Biochemist: The target is a ChrR-like cupin domain-containing protein: MELNADFNQRAVVHAAQLDWIPSPMPGVERRMLDRVGDEVARATSIVRYAPNSSFSPHVHTGGEEFLVLEGVFQDEQGDFPAGSYIRNPPESKHQPGSELGCTIFVKLWQFDLQDRTHVHIAPYNRSQQNIPERSGVLQTPLFQDDRESVRLERWQPGTIIDYQASGGLELLVLEGQFIEQGETFTQYSWLRLPIGATLSAQAGSTGCYCWVKEGHLRYVDLDQLPGSVPKTRNH

The starting nanobody, numbered sequentially along its chain, is: QWQLVESGGGLVQAGGSLRLSCTASGFTVSSNNMGWYRQTAGNEREWVAFIPTDGTTNYADSVKGRFTISRDNAKNTVYLQMNSLKPEDTAVYYCAAVHSDGEGASWGQGTPVTVSS

In silico complex, binder last:
């Protein structure tokens, strides 16, 4: 399956307008944003877990990164309420569940396969910071390494954004809205911009709060997926 | 490579019983979330029964009390015992090994079941 699979193109999904599609896992539904693969995929999705869900332990062979959007995600490390940001690197294990149900924004198979760094950022104990040269924007850093940065941004009402995505840029609206290329992005609207593109946007009258990832599109490697057919490489 | 082979489908009268089998190769059924699904023409595949690694079985409401999922680890096989069959149970039945993150499954080729009135 391929969805928004050309990473050299602007991609948009207004996820709140999509129907929920049942996954093979009972009690799990999806709204897909991008996907390359079938059984195992490089995927970005919004996923909803029914109340009283509990799943067997599994290994994240390609890694898992997610933001809890609503409710409480649970595993043996504890409870992760809305706003929690988690990175489970390749080869990590856990037993996920959700007694009350939850909705998460999740990215699969988007790690360096040698990455072993676990991250858990709670929704509290975060500082907002001014960004030099970006008036009207506050940020909350979530993760950074030599490949990518992940943060939350809050744009004041009416703020004009003119930002070059030198390594690619990906946004998910959490609250409020913005307008980009004449298109209105509201809660759970998703935008991906290719390497070298400029984000030209304006925050709406109530501002915009969004999740932002940057730099990662330099490192898209579809040949690392187990089900991929290596047409140009010898093993 | 993971493979799943379903068997045991066929034609049966309403009120009758069938047992479907799903034999796995390349992995062990006890270490994976296993499920049965069914599909009618022009419709999406629907979940029927689920047995996770911990063994706690779950069923769709439409089959609860009539169908039983089980596994035999020595034979690396998952079963679906279907009792009190109804014409609306007519479908192609699929076995799957299901990832718990909701992002994938390994599917069998399916076995057709026809329940006549």
């Amino acid at each position: 399956m391929e969805l928004n699979a050309d990473f050299n193109q602007r991609a948009v999904v207004h996820a709140a307008q999509l129907d929920w599609i049942p996954s093979p896992m009972p009690g799990v539904e999806r709204r897909m944003l991008d996907r390359v693969g079938d059984e195992v995929a490089r995927a970005t999705s919004i996923v909803r877990y029914a109340p009283n869900s509990s799943f067997s332990p599994h290994v994240h062979t390609g890694g898992e990164e997610f933001l809890v959007l609503e409710g409480v995600f649970q595993d043996e490390q504890g409870d992760f309420p809305a706003g929690s940001y988690i990175r489970n690197p390749p080869e990590s294990k856990h037993q996920p569940g959700s007694e009350l149900g939850c909705t998460i924004f999740v990215k699969l198979w988007q790690f360096d396969l040698q990455d072993r760094t676990h991250v858990h950022i709670a929704p509290y104990n975060r500082s907002q910071q001014n960004i030099p040269e970006r008036s009207g924007v506050l940020q909350t850093p979530l993760f950074q390494d030599d490949r990518e940065s992940v943060r939350l941004e809050r744009w004041q009402p009416g703020t004009i954004i003119d930002y070059q995505a030198s390594g690619g840029l990906e946004l998910l609206v959490l609250e409020g809205q913005f307008i980009e290329q004449g298109e209105t992005f509201t809660q759970y609207s998703w935008l991906r911009l290719p390497i070298g593109a400029t984000l030209s946007a304006q925050a709406g009258s109530t501002g915009c709060y969004c999740w932002v990832k940057e730099g990662h599109l330099r490192y898209v490697d579809l040949d690392q997926l187990p089900g991929s057919v290596p047409k140009t490489r010898n093993h | 490579q993971w493979q799943l082979v379903e068997s045991g489908g066929g034609l049966v009268q309403a009120g009758g019983s069938l047992r479907l089998s799903c034999t796995a190769s390349g992995f062990t059924v006890s270490s994976n979330n296993m499920g049965w699904y069914r599909q009618t023409a022009g419709n999406e595949r629907e979940w029927v029964a689920f047995i996770p690694t911990d063994g706690t079985t779950n069923y769709a409401d439409s089959v609860k009390g009539r169908f039983t999922i089980s596994r035999d680890n020595a034979k690396n096989t998952v079963y679906l015992q279907m009792n009190s069959l109804k014409p609306e149970d007519t479908a192609v039945y699929y076995c799957a090994a299901v990832h718990s993150d909701g992002e994938g499954a390994s599917w069998g080729q399916g076995t057709p079941v026809t329940v006549s009135s």

Structural biologist: All structures and binding changes here are computational predictions, not measurements.

Biochemist: What happens in the first trial, Phe50→Asp + Thr53→Tyr in the binder's CDR2?

Structural biologist: It scores far below the starting design, which remains the incumbent. Phe50 rests against the target's Met25 and Pro26, while Thr53 grazes its Ser56 and Pro57. The variant cannot be placed reliably. Putting a charge against that nonpolar patch is plausibly costly, but the bulky tyrosine could also contribute.

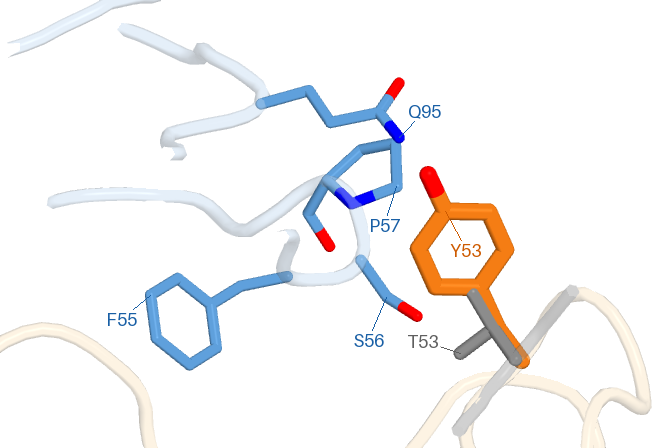
Thr53→Tyr, overlaid on the earlier design's pose, with the old side chain gray, the new one orange and target Phe55, Ser56, Pro57 and Gln95 blue. Each close-up shows one of several predicted models, with close polar atoms joined by dashes; the text goes by what most predictions agree on, which may be fewer bonds.

Biochemist: And Gly102→Ser, in CDR3?

Structural biologist: That scores about level, so glycine stays. Gly102 only brushes target Ser23, Pro24 and Met25. Ser102 gains a hydrogen bond from its backbone to target Arg30, but the binder's Glu103 loses its salt bridge to that arginine. The two effects may cancel.

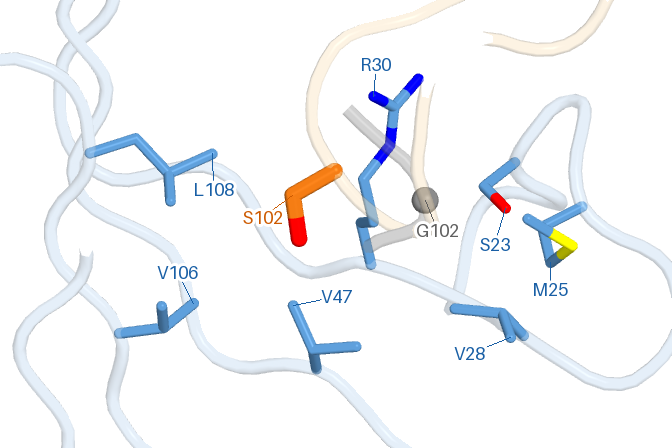
Gly102→Ser, with target Ser23, Met25, Val28 and Arg30.

Biochemist: What about the neighboring substitution, Glu103→Asp?

Structural biologist: It is expected to help, and the variant becomes the incumbent. Glu103 forms salt bridges with target Arg30 and Arg35, bonds to Arg35 through its backbone and leans on target Leu108. Asp103 keeps both bridges, and its backbone hydrogen bond goes to Arg30 instead. Being one methylene shorter, aspartate may hold the same charge between the arginines with less flexibility to give up.

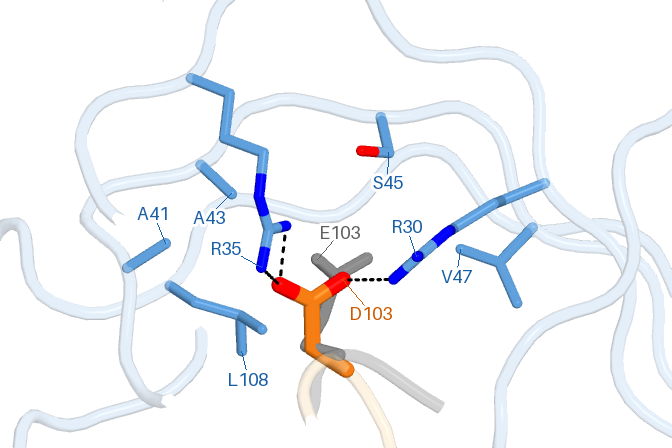
Glu103→Asp, with target Arg30, Arg35 and Leu108.

Biochemist: How does Ala105→His fare, further along CDR3?

Structural biologist: It is expected to hurt badly and is dropped. Ala105 sits against target Pro24, whereas the histidine variant has no dependable binding arrangement. A spot that suits a methyl group may lack room for an imidazole ring.

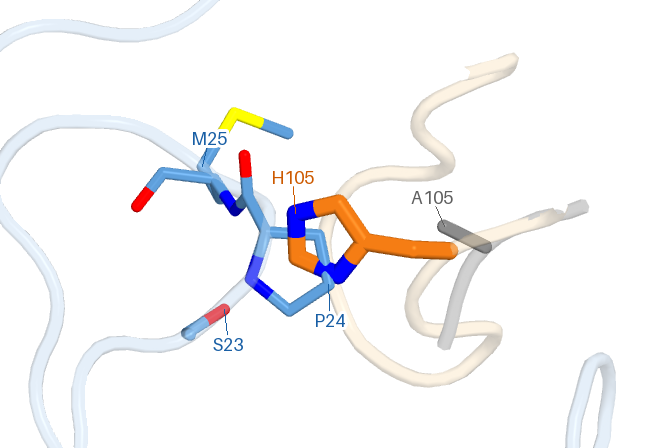
Ala105→His, overlaid on the earlier design's pose, with target Ser23, Pro24 and Met25.

Biochemist: What comes of Asp103→Glu + Gly104→Ser?

Structural biologist: The pair scores below the incumbent. Asp103 engages both target arginines, and Gly104 lies lightly against them and target Pro24, Asp38 and Glu39. The new contacts are uncertain. Restoring glutamate undoes the earlier gain, and serine might crowd the loop, but its share of the decline is unclear.

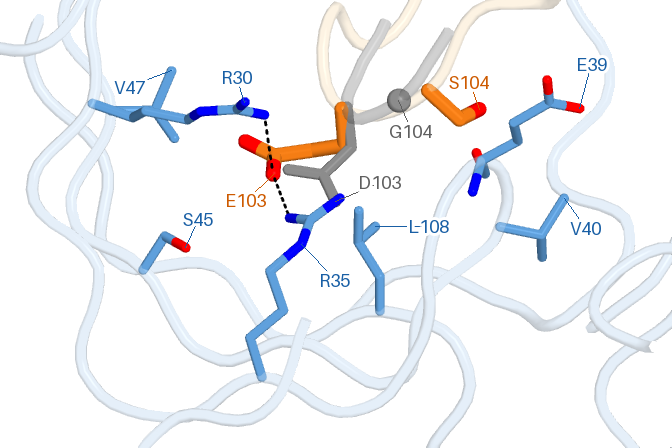
Asp103→Glu + Gly104→Ser, with target Arg30, Arg35, Glu39 and Leu108.

Biochemist: And Ser100→Arg, in the same loop?

Structural biologist: This is expected to hurt, so serine is retained. Ser100 hydrogen-bonds to the backbone of target Val59, while Arg100 merely skims target His58. A short hydroxyl side chain seems to reach that backbone in a way the long, charged arginine cannot.

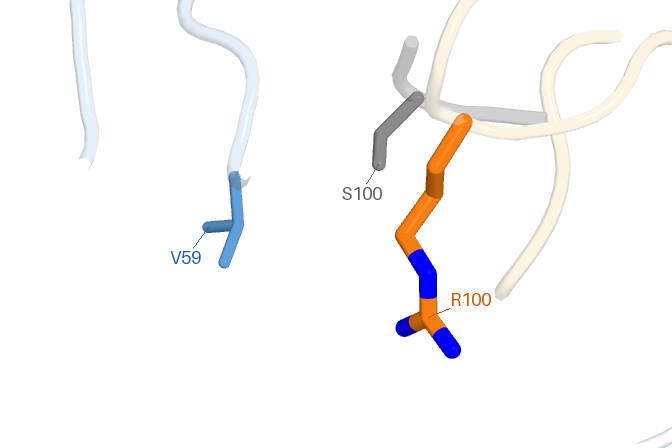
Ser100→Arg, with target Val59.

Biochemist: What does Ala105→Val do?

Structural biologist: Valine scores far below alanine. The contact with target Pro24 gives way to a complex too uncertain to interpret. Since nonpolar valine and polar histidine both do poorly, size is the likelier problem than polarity.

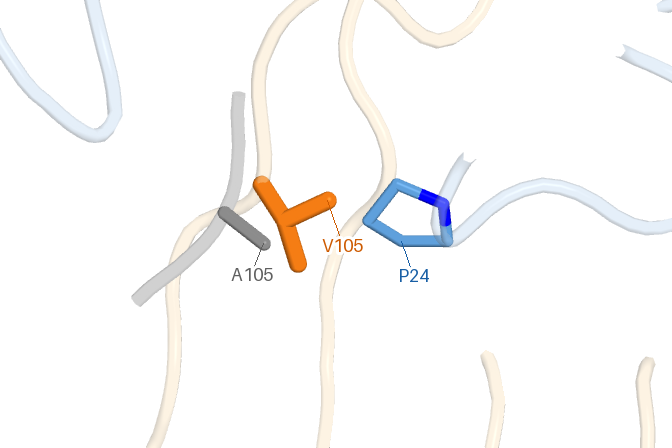
Ala105→Val, with target Pro24.

Biochemist: How about Asp103→Leu?

Structural biologist: The substitution is expected to hurt greatly. Aspartate pairs with target Arg30 and Arg35, and leucine, though also branched, has no charge to offer them. No trustworthy pose emerges. Together with the glutamate result, this suggests that negative charge matters most here, with length refining the fit.

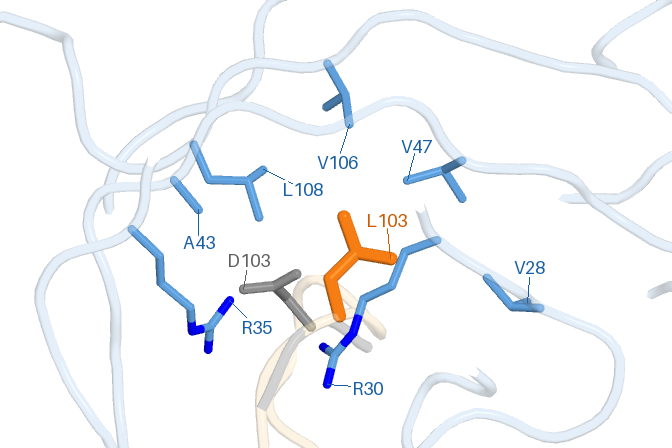
Asp103→Leu, with target Arg30, Arg35, Val47 and Leu108.

Biochemist: And His99→Ser, earlier in CDR3?

Structural biologist: It scores far below the incumbent. His99 lies against target Glu39, and with serine the binder's placement becomes unreliable. Serine may be too small to maintain that contact or to support the loop's shape.

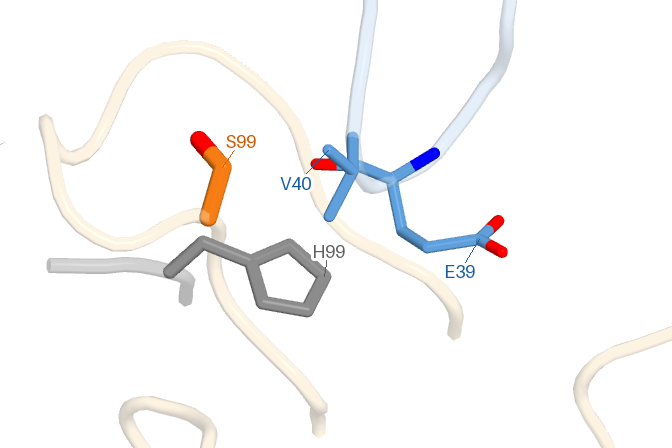
His99→Ser, with target Glu39 and Val40.

Biochemist: Where does Gly102→Pro land?

Structural biologist: Below the incumbent. Gly102 has no consistent target contact in this design, and the proline variant's position is unresolved, so contacts don't explain the result. Serine was tolerated in the starting design, which suggests trouble with proline's rigid backbone or missing amide hydrogen.

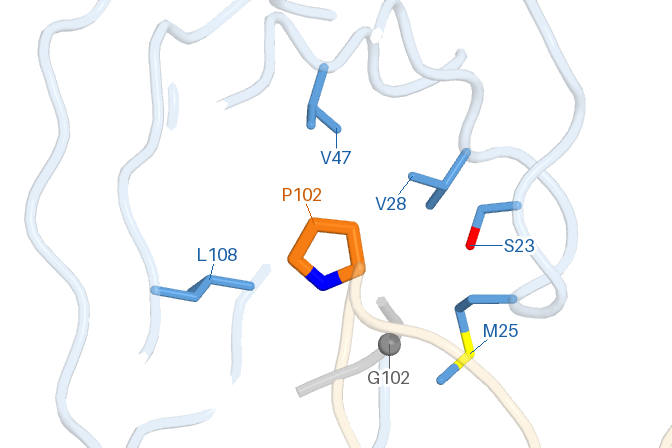
Gly102→Pro, with target Ser23, Met25, Val28 and Leu108.

Biochemist: What is the prediction for His99→Ser + Gly104→Asp?

Structural biologist: Together they are expected to hurt severely. In the incumbent, His99 meets target Glu39 and Gly104 sits near target Asp38 and Glu39; the variant yields no credible pose. Those acids might repel a new aspartate, but His99→Ser is already very damaging alone, so Asp104's effect is unknown.

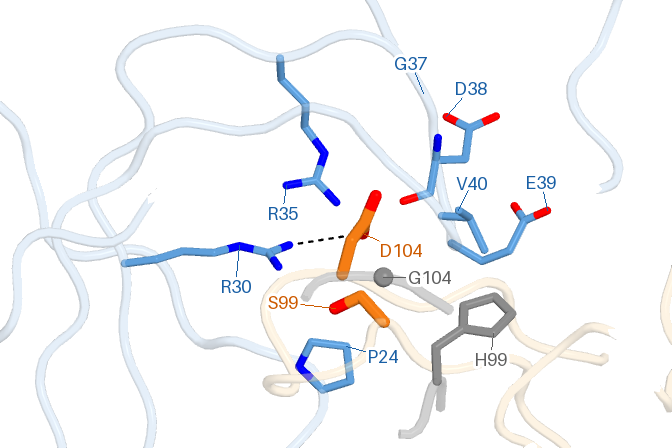
His99→Ser + Gly104→Asp, with target Arg30, Arg35, Asp38 and Glu39.

Biochemist: What about Asn33→Asp + Asn58→Lys, in CDR1 and CDR2 respectively?

Structural biologist: This pair scores above the incumbent, and both substitutions are carried forward alongside Asp103. Asn33 only grazes target Met25, whereas Asp33 hydrogen-bonds to target Ser56. Asn58 has no regular partner, and Lys58 just reaches target Ser54. A carboxylate is a good acceptor for a serine hydroxyl, and lysine has a longer reach, but neither substitution is tried alone, so neither can take the credit.

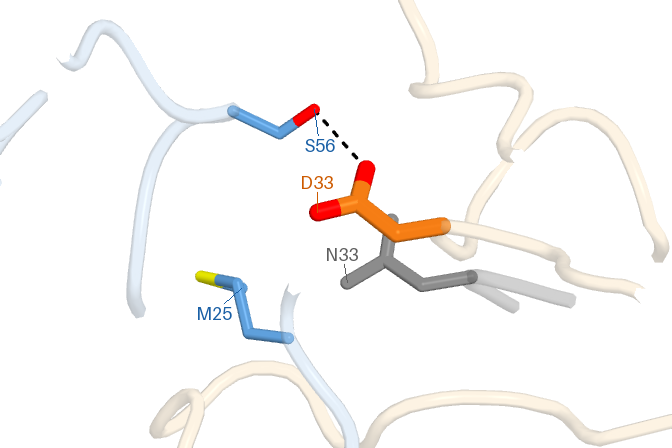
Asn33→Asp, with target Met25 and Ser56.

Biochemist: How does His99→Tyr compare?

Structural biologist: It scores about the same as the new incumbent, so histidine stays. Tyr99 keeps the contact with target Glu39 and adds target Val229, and the pose shifts. The binder's Lys58 and Asp101 gain hydrogen bonds to the backbones of target Ser54 and Thr61, respectively. Its Ser100 trades a backbone hydrogen bond to target His58 for a side-chain one, and its Asp103 loses contact with target Leu108. Gains and losses seem to balance. Given the serine result, position 99 may need a sizeable ring.

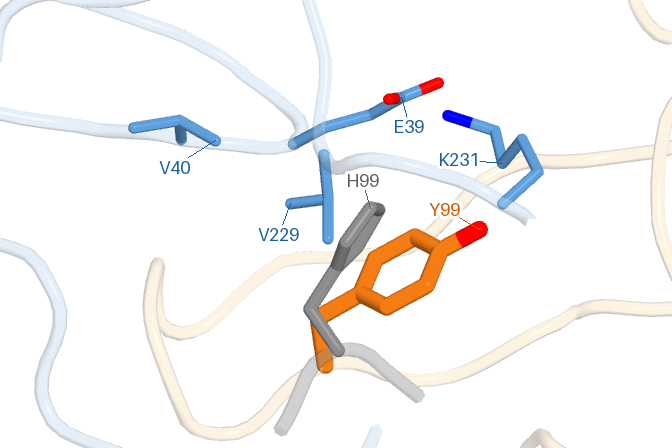
His99→Tyr, with target Glu39, Val40, Val229 and Lys231.

Biochemist: And Pro52→Gln, in CDR2?

Structural biologist: Glutamine is expected to help, and it is kept. Pro52 makes only glancing contact with target Ser56, while Gln52 settles against target Phe55. Elsewhere, the binder's Lys58 gains a hydrogen bond to the backbone of target Ser54, and its Ser100 exchanges a backbone bond to target His58 for a backbone-to-backbone bond with target Val59. The longer side chain may fill space that proline leaves empty, and a freer backbone may let its neighbors adjust.

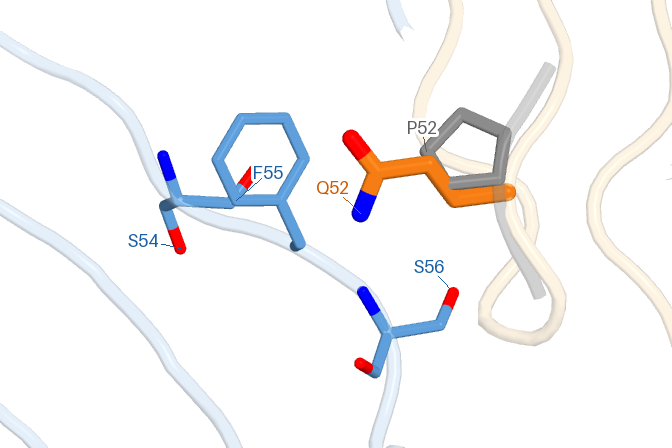
Pro52→Gln, with target Ser54, Phe55 and Ser56.

Biochemist: Which design comes out best overall?

Structural biologist: The one carrying Asn33→Asp + Pro52→Gln + Asn58→Lys + Glu103→Asp. It scores far above the start, and its interface is predicted with confidence. Its sequence is: QWQLVESGGGLVQAGGSLRLSCTASGFTVSSNDMGWYRQTAGNEREWVAFIQTDGTTKYADSVKGRFTISRDNAKNTVYLQMNSLKPEDTAVYYCAAVHSDGDGASWGQGTPVTVSS

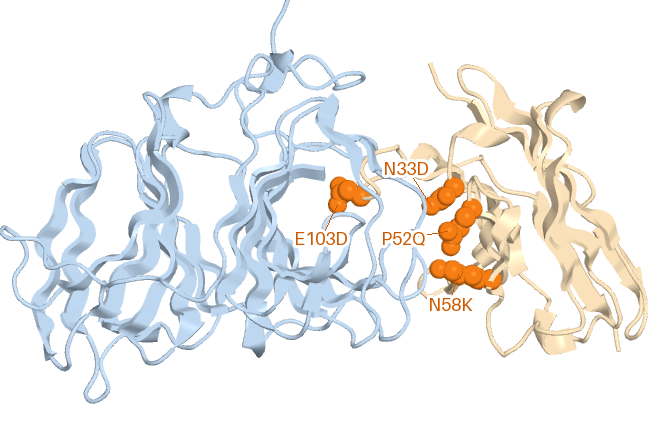
The whole final complex, with the target pale blue, the binder pale orange and side chains that differ from the start as orange spheres.

Biochemist: So what does this target want from a binder?

Structural biologist: The predictions favor an acid at binder position 103, preferably aspartate, facing target Arg30 and Arg35. They also favor keeping a largely nonpolar cover over target Pro24, Met25 and Pro26, supplied by the binder's Tyr37, Trp47, Phe50, Val98 and small Ala105, although Tyr37, Trp47 and Val98 are never varied.

Along the target stretch from Ser54 to Val59, polar binder residues are favored: Asp33 and Thr53 bond to Ser56, Lys58 to the Ser54 backbone and Ser100 to the Val59 backbone, while Gln52 rests on Phe55. Target Glu39 takes a hydrogen bond from the binder's Ser106 and seems best met by a ring, histidine or tyrosine, at position 99.

On the binder, the predictions argue against enlarging Ala105, replacing the acid at 103 with leucine, shrinking His99 to serine, and putting arginine at 100 or proline at 102. Phe50→Asp, Thr53→Tyr and side chains at 104 also call for caution, though they are seen only in paired substitutions.